# Design review: a nanobody against the STAS domain-containing protein of *Nocardia terrae*

Target, the STAS domain-containing protein from *Nocardia terrae*: MKALVPIMITSRSARDQLSAAAISSNQPPRCAFTGELDICNCDSFRAQLSDSLPIGGALVVDLHAVTFFSLNALQVLLEVQRLAEVRQCDLMVVGSRCVDRVLDVTGAAAEFTLLHYIPN

Starting template, a nanobody (VHH), with both chains numbered sequentially from the first residue shown: EVQLLESGGGLVQAGDSLRLSCAASGRTSRIYAMGWFRQAPGKEREFVAAIDLILGSTYYADSVKGRFTISRDNAKNTVYLQMNSLKPEDTAIYYCAAKLIGPKGQRTEFDDYDYWGQGTQVTVSS

A model of the two together, with the target as the first chain:
């Protein structure tokens, strides 16, 4: 089993270490993940989302580079959605083909604000 | 409700530059994307450029890539279209449009904008 390597991505590009990248204060924080989200890393997935979830405002959960999305990972995402509602935080999810398929097949898509990923 | 007000249109000569502005007012907190479209007389409205206000991505029609730049003002709900190296075929009414974040379960798409401005005329003479 390949371990998930979670990556936190802000709204800045890799070349953008200067203050210009940070000028977009209107963009919400973004948590980004790549690879597989399964039972082996669900505790890490939960912890990173919970730690990143603000009170009020918004959080983007960026799963566009996720290549496998388990029912265990879906349960984590649902738990974080409920916590976001308590904290009055707008949780926004960017899916991938596999994530979207799981959300659609389970009917869980109705629980989330879903964004379309459009690479630049 | 969201209201969009375009400005900056006018008559210029080929090769000139022009900057369009679109100010959004009303319930702007749920705006996901803003974009520019144009319509020349007798033609269908066509996409020009768009910016995703949540993720920061920009999009351009092939006909304007390298010449037009879409940007936003971080301090205001205003989007700009910088148009350089203008050509007579850029002559059109330019419309600003805004797309809101959709309800839960509905994926937000770039292709169906919710609010439109009244347009601003850009005329490029040869």
């Amino acid at each position: 089993m390949k371990a998930l390597v979670p990556i936190m991505i802000t709204s800045r590009s890799a070349r953008d270490q200067l203050s210009a990248a940070a000028i977009s204060s209107n963009q919400p924080p973004r948590c980004a993940f790549t690879g597989e989200l399964d039972i082996c890393n669900c505790d890490s997935f939960r912890a990173q989302l919970s730690d990143s979830l603000p009170i009020g405002g918004a959080l983007v959960v960026d799963l566009h580079a996720v290549t496998f999305f388990s029912l265990n990972a879906l349960q984590v995402l649902l738990e974080v959605q409920r916590l976001a509602e308590v904290r009055q935080c707008d949780l926004m999810v960017v899916g991938s083909r596999c994530v979207d398929r799981v959300l659609d097949v389970t009917g869980a898509a109705a629980e989330f604000t879903l964004l379309h990923y459009i690479p630049n | 409700e969201v209201q969009l007000l375009e400005s900056g249109g006018g008559l210029v000569q080929a090769g000139d530059s022009l900057r369009l502005s679109c100010a959004a007012s009303g319930r702007t907190s749920r705006i996901y994307a803003m974009g520019w479209f144009r319509q020349a007389p007798g033609k269908e409205r066509e996409f020009v450029a768009a910016i995703d206000l949540i993720l920061g991505s920009t999009y351009y029609a092939d006909s304007v890539k390298g010449r037009f730049t879409i940007s936003r003002d971080n301090a205001k709900n205003t989007v700009y279209l910088q148009m350089n190296s203008l050509k007579p075929e850029d002559t059109a009414i330019y419309y600003c449009a805004a797309k809101l974040i959709g309800p839960k379960g509905q994926r937000t798409e770039f292709d169906d904008y919710d609010y439109w401005g009244q347009g601003t005329q850009v005329t490029v003479s040869s």

The structures and the changes in binding described here are all computed; none has been measured.

## 1. G102S + Q106K

Both substitutions are in the binder's CDR3. G102 comes only marginally near the target's T113, and Q106 has a similarly slight contact with the target's L114. G102S adds a small polar side chain, while Q106K exchanges a neutral polar one for a positive charge.

The predicted effect is close to nil, and the template stays as it was. S102 and K106 keep the same marginal contacts as the residues they replace. With so little contact at either position, a small effect is unsurprising.

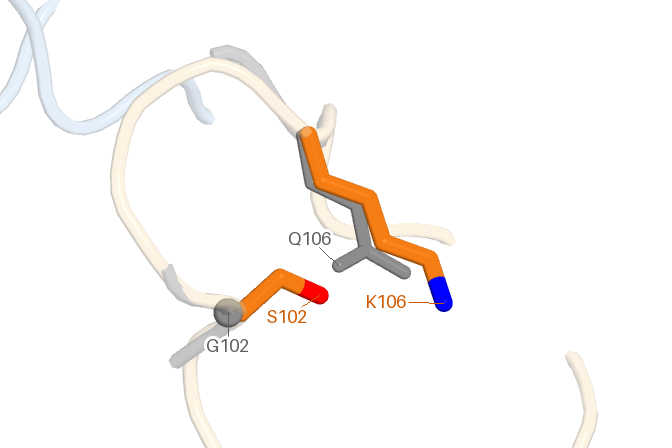
Close-up of G102S and Q106K, with old side chains in gray, new ones in orange and target residues in blue wherever they are close enough to be drawn, which none is here. Dashes in these pictures mark polar contacts in a single prediction; only those that persist from model to model count as bonds in the text.

## 2. Y32F + G105A

Y32, in CDR1, rests against the target's L115, and its side chain hydrogen-bonds to the backbone of H116. Y32F removes the hydroxyl and keeps the ring. G105, in CDR3, pairs backbone to backbone with the target's A109 and F112; G105A adds a methyl group there.

This variant is expected to be a much weaker binder, so the template is unchanged. The model does not settle on a dependable placement, so the new contacts cannot be read. Even a methyl group may be unwelcome at G105, but the pair does not show which substitution is responsible.

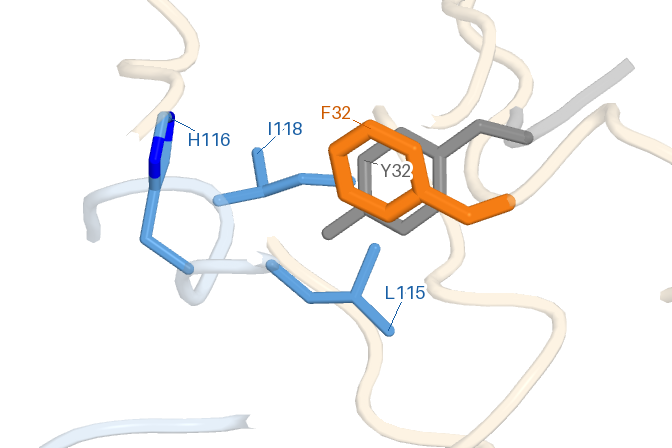
Close-up of Y32F, with the target's L115, H116 and I118.

## 3. D52L + G105Y

D52, in CDR2, has no lasting contact with the target. D52L replaces its negative charge with a nonpolar side chain. G105 has the backbone pairing with A109 and F112 described above, and G105Y puts a large aromatic side chain at that point.

The variant underperforms the template in silico by a wide margin, and neither substitution is kept. Again the predicted complex is too uncertain to yield contacts. Tyrosine's bulk is a plausible problem where glycine has no side chain at all, though D52L cannot be cleared.

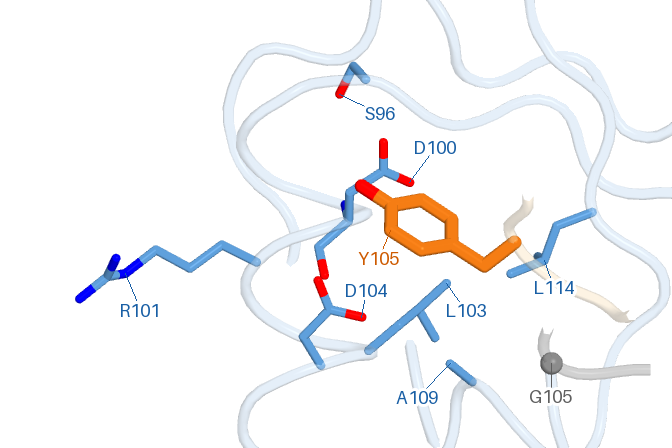
Close-up of G105Y, laid onto the template's pose, with the target's S96, D100, R101, L103, D104, A109 and L114.

## 4. Y59L + R107N

Y59, in CDR2, lies against the target's I118, and its side chain hydrogen-bonds to that residue's backbone. Y59L keeps a nonpolar side chain but loses the ring and hydroxyl. R107, in CDR3, forms salt bridges with the target's D100 and D104 and also contacts L114. R107N is shorter and neutral.

The predicted effect is strongly negative, and the template stands. No reliable pose emerges for the variant. Asparagine cannot replace arginine's positive charge opposite two aspartates, which probably contributes, but Y59L changes a contact residue too.

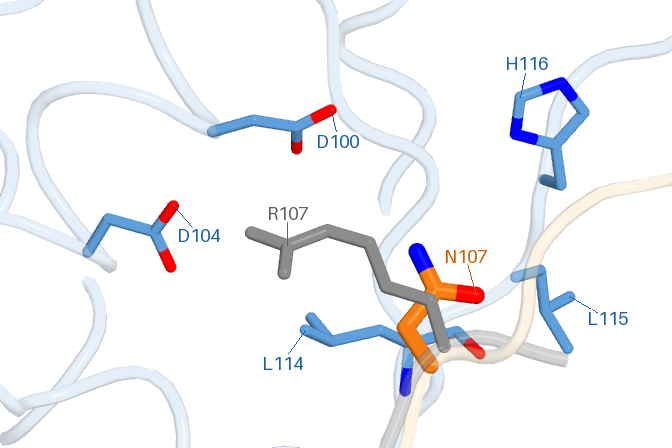
Close-up of R107N, with the target's D100, D104, L114, L115 and H116.

## 5. I54L + K104F

I54, in CDR2, touches the target's P28 and L115; I54L is a change between two nonpolar side chains of similar size. K104, in CDR3, forms a salt bridge with the target's E85 and lies along E111 and F112. K104F trades its charge for an aromatic ring.

In silico, the template outperforms this variant by a large margin and is retained. The model offers no trustworthy view of the new interface. Phenylalanine cannot form the salt bridge to E85, a likely cost, although the share due to I54L is unknown.

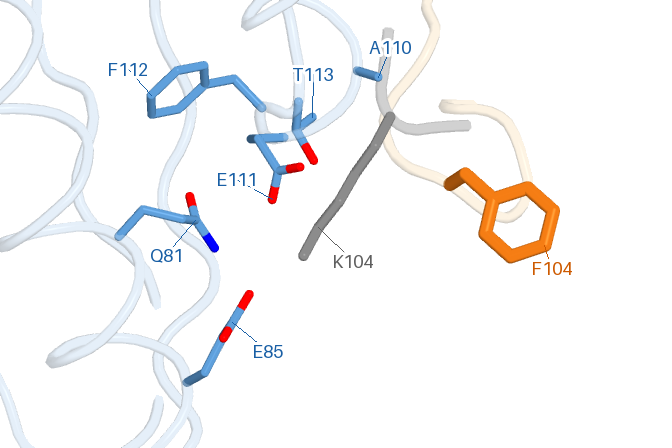
Close-up of K104F, laid onto the template's pose, with the target's Q81, E85, A110, E111, F112 and T113.

## 6. Y32F + S57G

Y32 still has its contact with the target's L115 and its side-chain hydrogen bond to the H116 backbone. Y32F returns here with a different partner. S57, in CDR2, only grazes the target's N120, and S57G removes its side chain.

This variant is expected to be a stronger binder than the template. It becomes the new template, carrying F32 and G57 forward. F32 keeps the contact with L115 but loses the hydrogen bond, while G57 still only grazes N120. Elsewhere, the binder's E109 gains a hydrogen bond to H116. The nonpolar ring at position 32 seems to suit L115 without the hydroxyl, but the gain belongs to the pair.

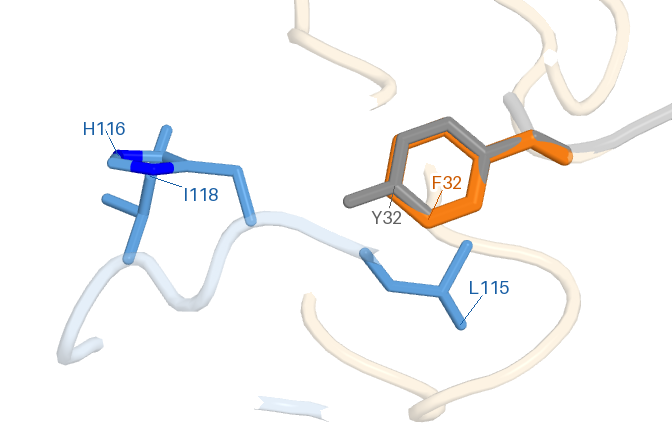
Close-up of Y32F, with the target's L115, H116 and I118.

## 7. G105N + E109Q

G105 retains its backbone pairing with the target's A109 and F112, and G105N introduces a polar side chain. E109, also in CDR3, contacts the target's H116 and hydrogen-bonds to it. E109Q keeps much the same size but removes the negative charge.

The variant is predicted to bind far more weakly, and the template does not change. Its placement is too unsure for any contact to be described. Asparagine, like alanine and tyrosine before it, adds a side chain at G105, which may be the difficulty; E109Q remains a second candidate.

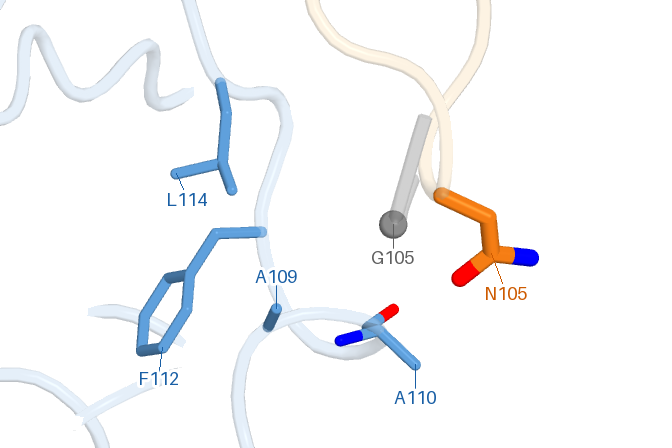
Close-up of G105N, with the target's A109, A110, F112 and L114.

## 8. T58H + T108Y

T58, in CDR2, has a slight contact with the target's N120. T108, in CDR3, pairs through its backbone with the backbones of L114 and H116 and touches L115. T58H brings in a larger ring, and T108Y a much larger one.

The predicted effect is negative and large, so both substitutions are dropped. H58 gains a backbone hydrogen bond to N120, and Y108 touches L114 and L115, but the backbone pairing at 108 is gone. Also lost are contacts from the binder's L55 to the target's R30 and from I101 to L115, and the E109 hydrogen bond to H116. Tyrosine's size may be hard to reconcile with the pairing at 108, though T58H could also contribute.

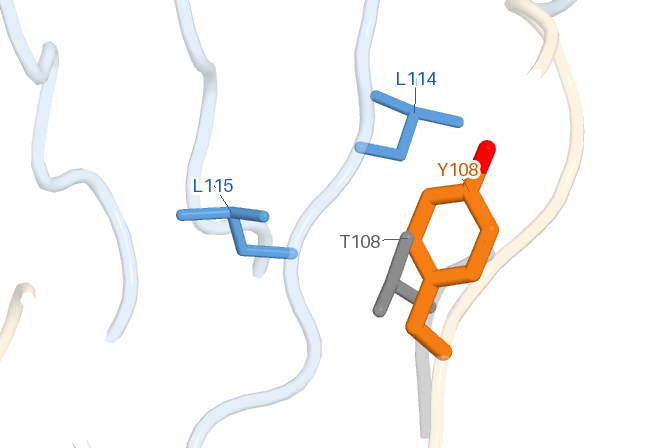
Close-up of T108Y, with the target's L114 and L115.

## 9. F32Y + I54P

F32 rests on the target's L115, and F32Y restores the starting tyrosine. I54 also touches L115; I54P replaces a flexible nonpolar side chain with proline's rigid ring.

The variant is expected to be a much weaker binder, and the template keeps F32 and I54. Y32 holds L115 and recovers its side-chain hydrogen bond to the H116 backbone. P54 touches P28 and L115 and gains a backbone hydrogen bond to Q27. Two other contacts disappear: T108 with L115, and the E109 hydrogen bond to H116. The local gains do not explain so large a loss; proline's rigidity is one possible reason.

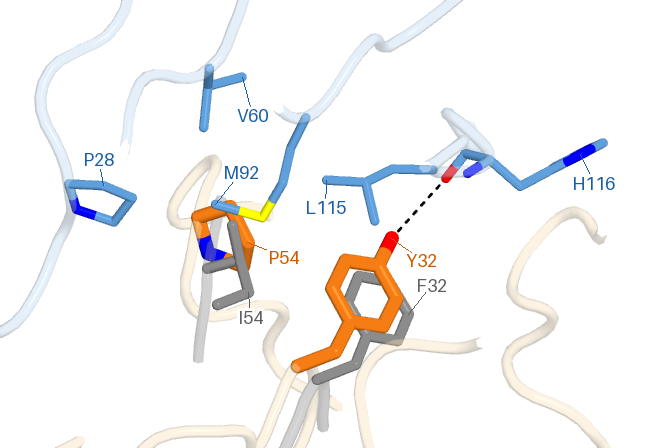
Close-up of F32Y and I54P, with the target's P28, V60, M92, L115 and H116.

## 10. I101L + F110V

I101, in CDR3, touches the target's M92 and L115, and I101L is a close nonpolar replacement. F110, at the far end of the same loop, rests on I118. F110V stays nonpolar but is smaller and has no ring.

In silico the variant falls well short of the template, which is retained. L101 keeps M92 but loses L115, while V110 still touches I118. I54 gains a contact with M92, but L55 loses the target's R30, and T108 loses both its backbone pairing with L114 and its contact with L115. Valine's smaller surface may weaken the hold on I118, but the pair leaves the cause open.

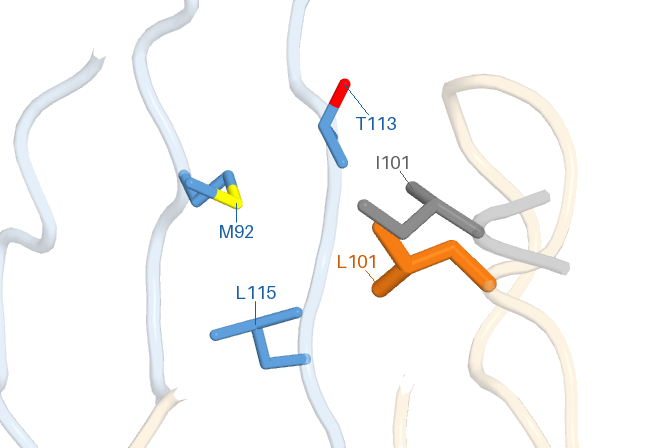
Close-up of I101L, with the target's M92, T113 and L115.

## 11. D52N + Q106K

D52 has no lasting contact with the target, and D52N neutralizes its charge. Q106 sits at the edge of contact with the target's L114. Q106K appeared earlier beside G102S, where the pair had almost no predicted effect.

This variant outperforms the template in silico, and N52 and K106 are carried forward. N52 still makes no lasting contact, and K106 remains at the edge of L114. The binder's R72 gains a contact with N26, while I54 loses L115. These contacts do not account for the improvement. Both substitutions make the binder more positive, which may favor a target site with several acidic residues, but this is only a possibility.

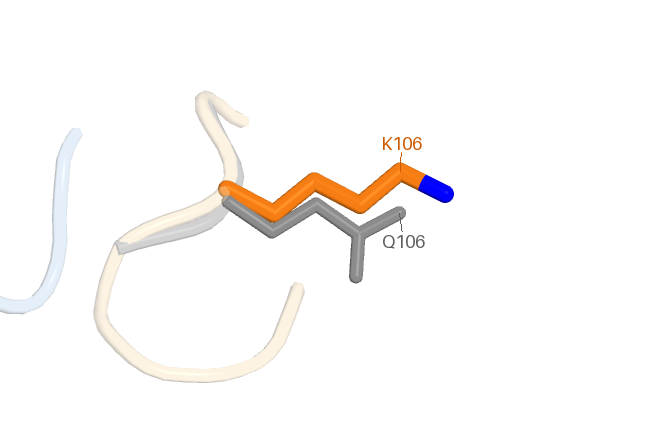
Close-up of Q106K, with no target residue close enough to be drawn.

## 12. F32M + L53N

F32 rests on the target's L115, and F32M keeps a nonpolar side chain without the ring. L53, in CDR2, lies at the margin of N26 and Q27; L53N makes it polar.

The predicted effect is strongly negative, and neither substitution stays. M32 has only a faint contact with L115, while N53 gains a backbone hydrogen bond to Q27. I54 picks up L115, and N74 picks up N26. Against that, L55 loses V60, Y59 loses N120 and T108 loses L115. Loss of the aromatic ring at 32 is a plausible contributor, but L53N is not excluded.

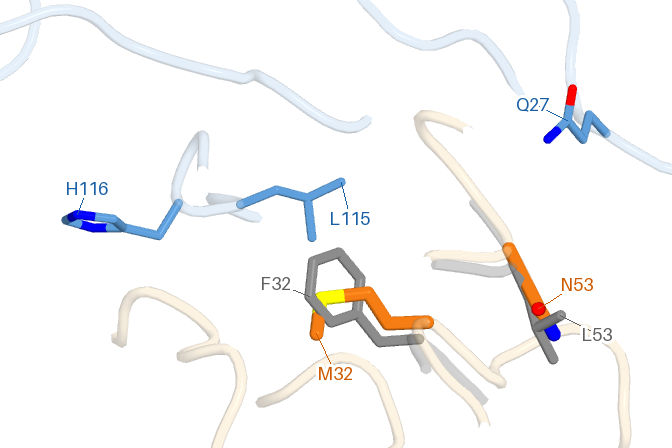
Close-up of F32M and L53N, with the target's Q27, L115 and H116.

## 13. K104L + K106Y

K104 forms the salt bridge with the target's E85 and lies against E111 and F112. K104L is nonpolar and uncharged. K106 has its slight contact with L114, and K106Y replaces the charge with an aromatic ring.

A far weaker binder is expected here, and both lysines remain in the template. The variant's pose is not dependable enough to list contacts. As with phenylalanine earlier, leucine cannot supply the charge that meets E85, a likely part of the loss.

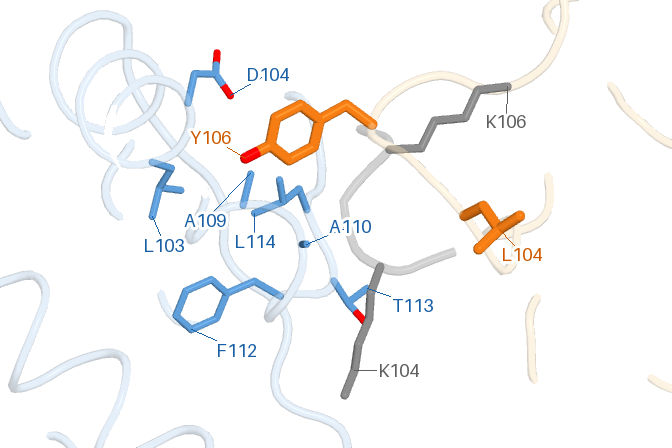
Close-up of K104L and K106Y, laid onto the template's pose, with the target's L103, D104, A109, A110, F112, T113 and L114.

## 14. G57S + K106Q

Both substitutions restore starting residues. G57 grazes the target's N120, and K106 only just reaches L114. G57S returns a small polar side chain; K106Q removes a positive charge.

The variant is predicted to be a weaker binder, by a clear but not extreme margin, and the template keeps G57 and K106. S57 and Q106 make the same slight contacts as before. I54 gains L115 and a backbone hydrogen bond to Q27, but L55 loses V60 and its backbone hydrogen bond to the target's R30. This mixed exchange does not settle the cause.

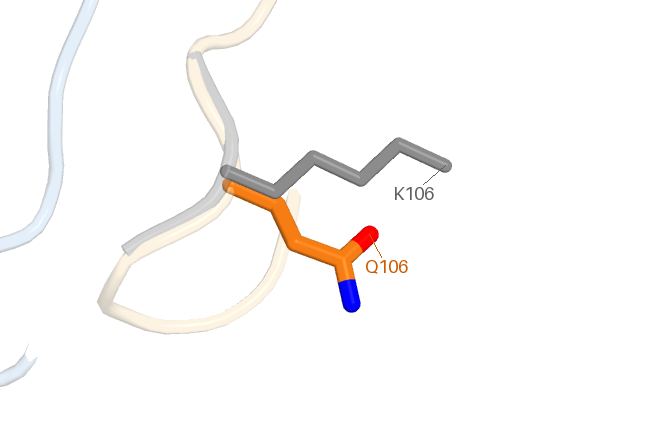
Close-up of K106Q, with no target residue close enough to be drawn.

## 15. G105E + F110G

G105 pairs with the backbones of the target's A109 and F112, and G105E adds a long, negatively charged side chain. F110 rests on I118; F110G removes its side chain entirely.

The variant underperforms severely in silico, and the template is unchanged. No firm pose is available for comparison. Glycine at 110 cannot offer the nonpolar surface that phenylalanine gives I118, while glutamate adds bulk at 105; either or both may matter.

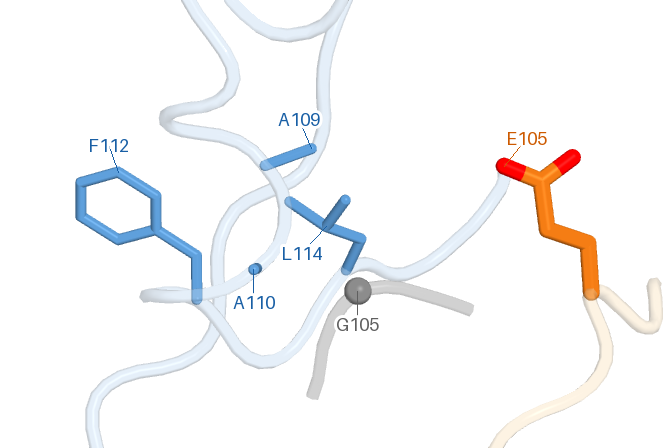
Close-up of G105E, laid onto the template's pose, with the target's A109, A110, F112 and L114.

## 16. Y59W + E109D

Y59 touches the target's I118 and N120, and its side chain hydrogen-bonds to the I118 backbone. Y59W supplies a larger aromatic side chain. E109 contacts H116 and hydrogen-bonds to it; E109D is shorter but keeps the negative charge.

The predicted effect is positive, and W59 and D109 enter the template. W59 touches I118, P119 and N120, and its side-chain hydrogen bond now goes to the P119 backbone. D109 still contacts H116 but loses the hydrogen bond, and T108 loses L115. The larger ring's broader contact is a likely benefit, though E109D may also play a part.

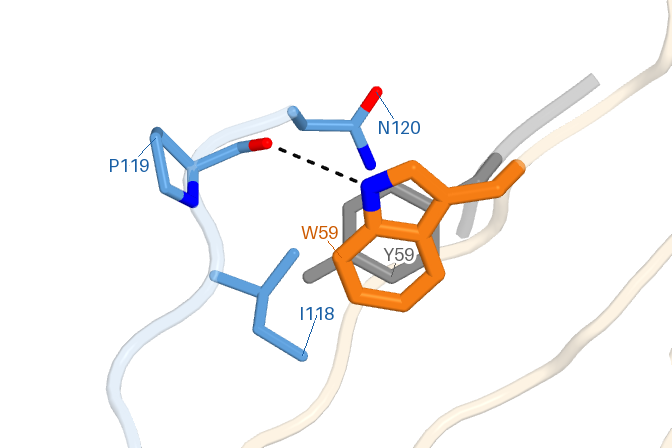
Close-up of Y59W, with the target's I118, P119 and N120.

## The final design

The best design is this last template, with Y32F, D52N, S57G, Y59W, Q106K and E109D. It is expected to be a much stronger binder than the starting nanobody.

Final sequence: EVQLLESGGGLVQAGDSLRLSCAASGRTSRIFAMGWFRQAPGKEREFVAAINLILGGTWYADSVKGRFTISRDNAKNTVYLQMNSLKPEDTAIYYCAAKLIGPKGKRTDFDDYDYWGQGTQVTVSS

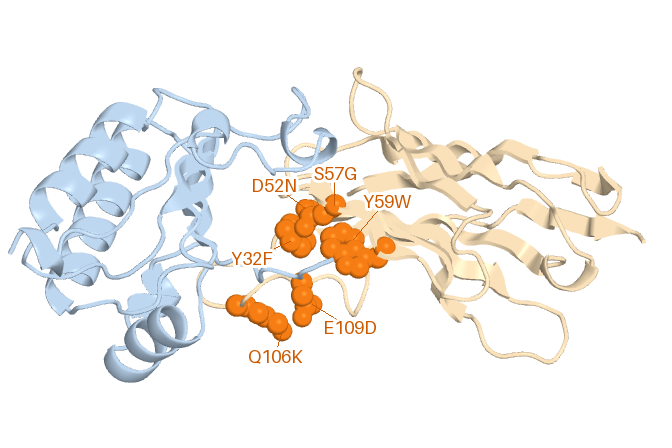
The whole final complex, with the target in pale blue, the binder in pale orange and the side chains that differ from the start as orange spheres.

## What this target wants from a binder

The predictions favor positive side chains opposite the target's acidic residues. K104 meets E85, and R107 meets D100 and D104. Both neutral replacements at 104 and the one at 107 came in variants with large predicted losses, although always beside another substitution. The binder's R30 meets D90 in the same way but was never varied, so keeping it is a precaution.

G105 is best left as glycine. Alanine, tyrosine, asparagine and glutamate all appeared in much weaker predicted binders. Each had a partner, but the repetition makes added side chains there suspect. T108 also pairs through its backbone, and its one replacement, tyrosine, came with the loss of that pairing.

Around L115 and I118, the predictions favor nonpolar and aromatic surface. Phenylalanine at 32 and tryptophan at 59 are the preferred choices, with tyrosine workable at both in the starting design. Methionine at 32 and leucine at 59 appeared only in failing pairs. F110 is worth keeping, since both valine and glycine accompanied large losses. I54 and I101 also merit caution: even their leucine replacements came in poor pairs, as did proline at 54.

Near H116, an acidic residue at 109 is favored. Aspartate is in the best design and glutamate served before it, while glutamine appeared only alongside a change at G105.

At the edges, N52, G57 and K106 are reasonable to keep, but their separate effects are unresolved and their direct contacts are slight or absent. The clearest things to avoid are side chains at G105, neutral replacements for K104 or R107, and loss of aromatic surface at 32, 59 or 110. Testing these substitutions singly would show which of the paired effects hold.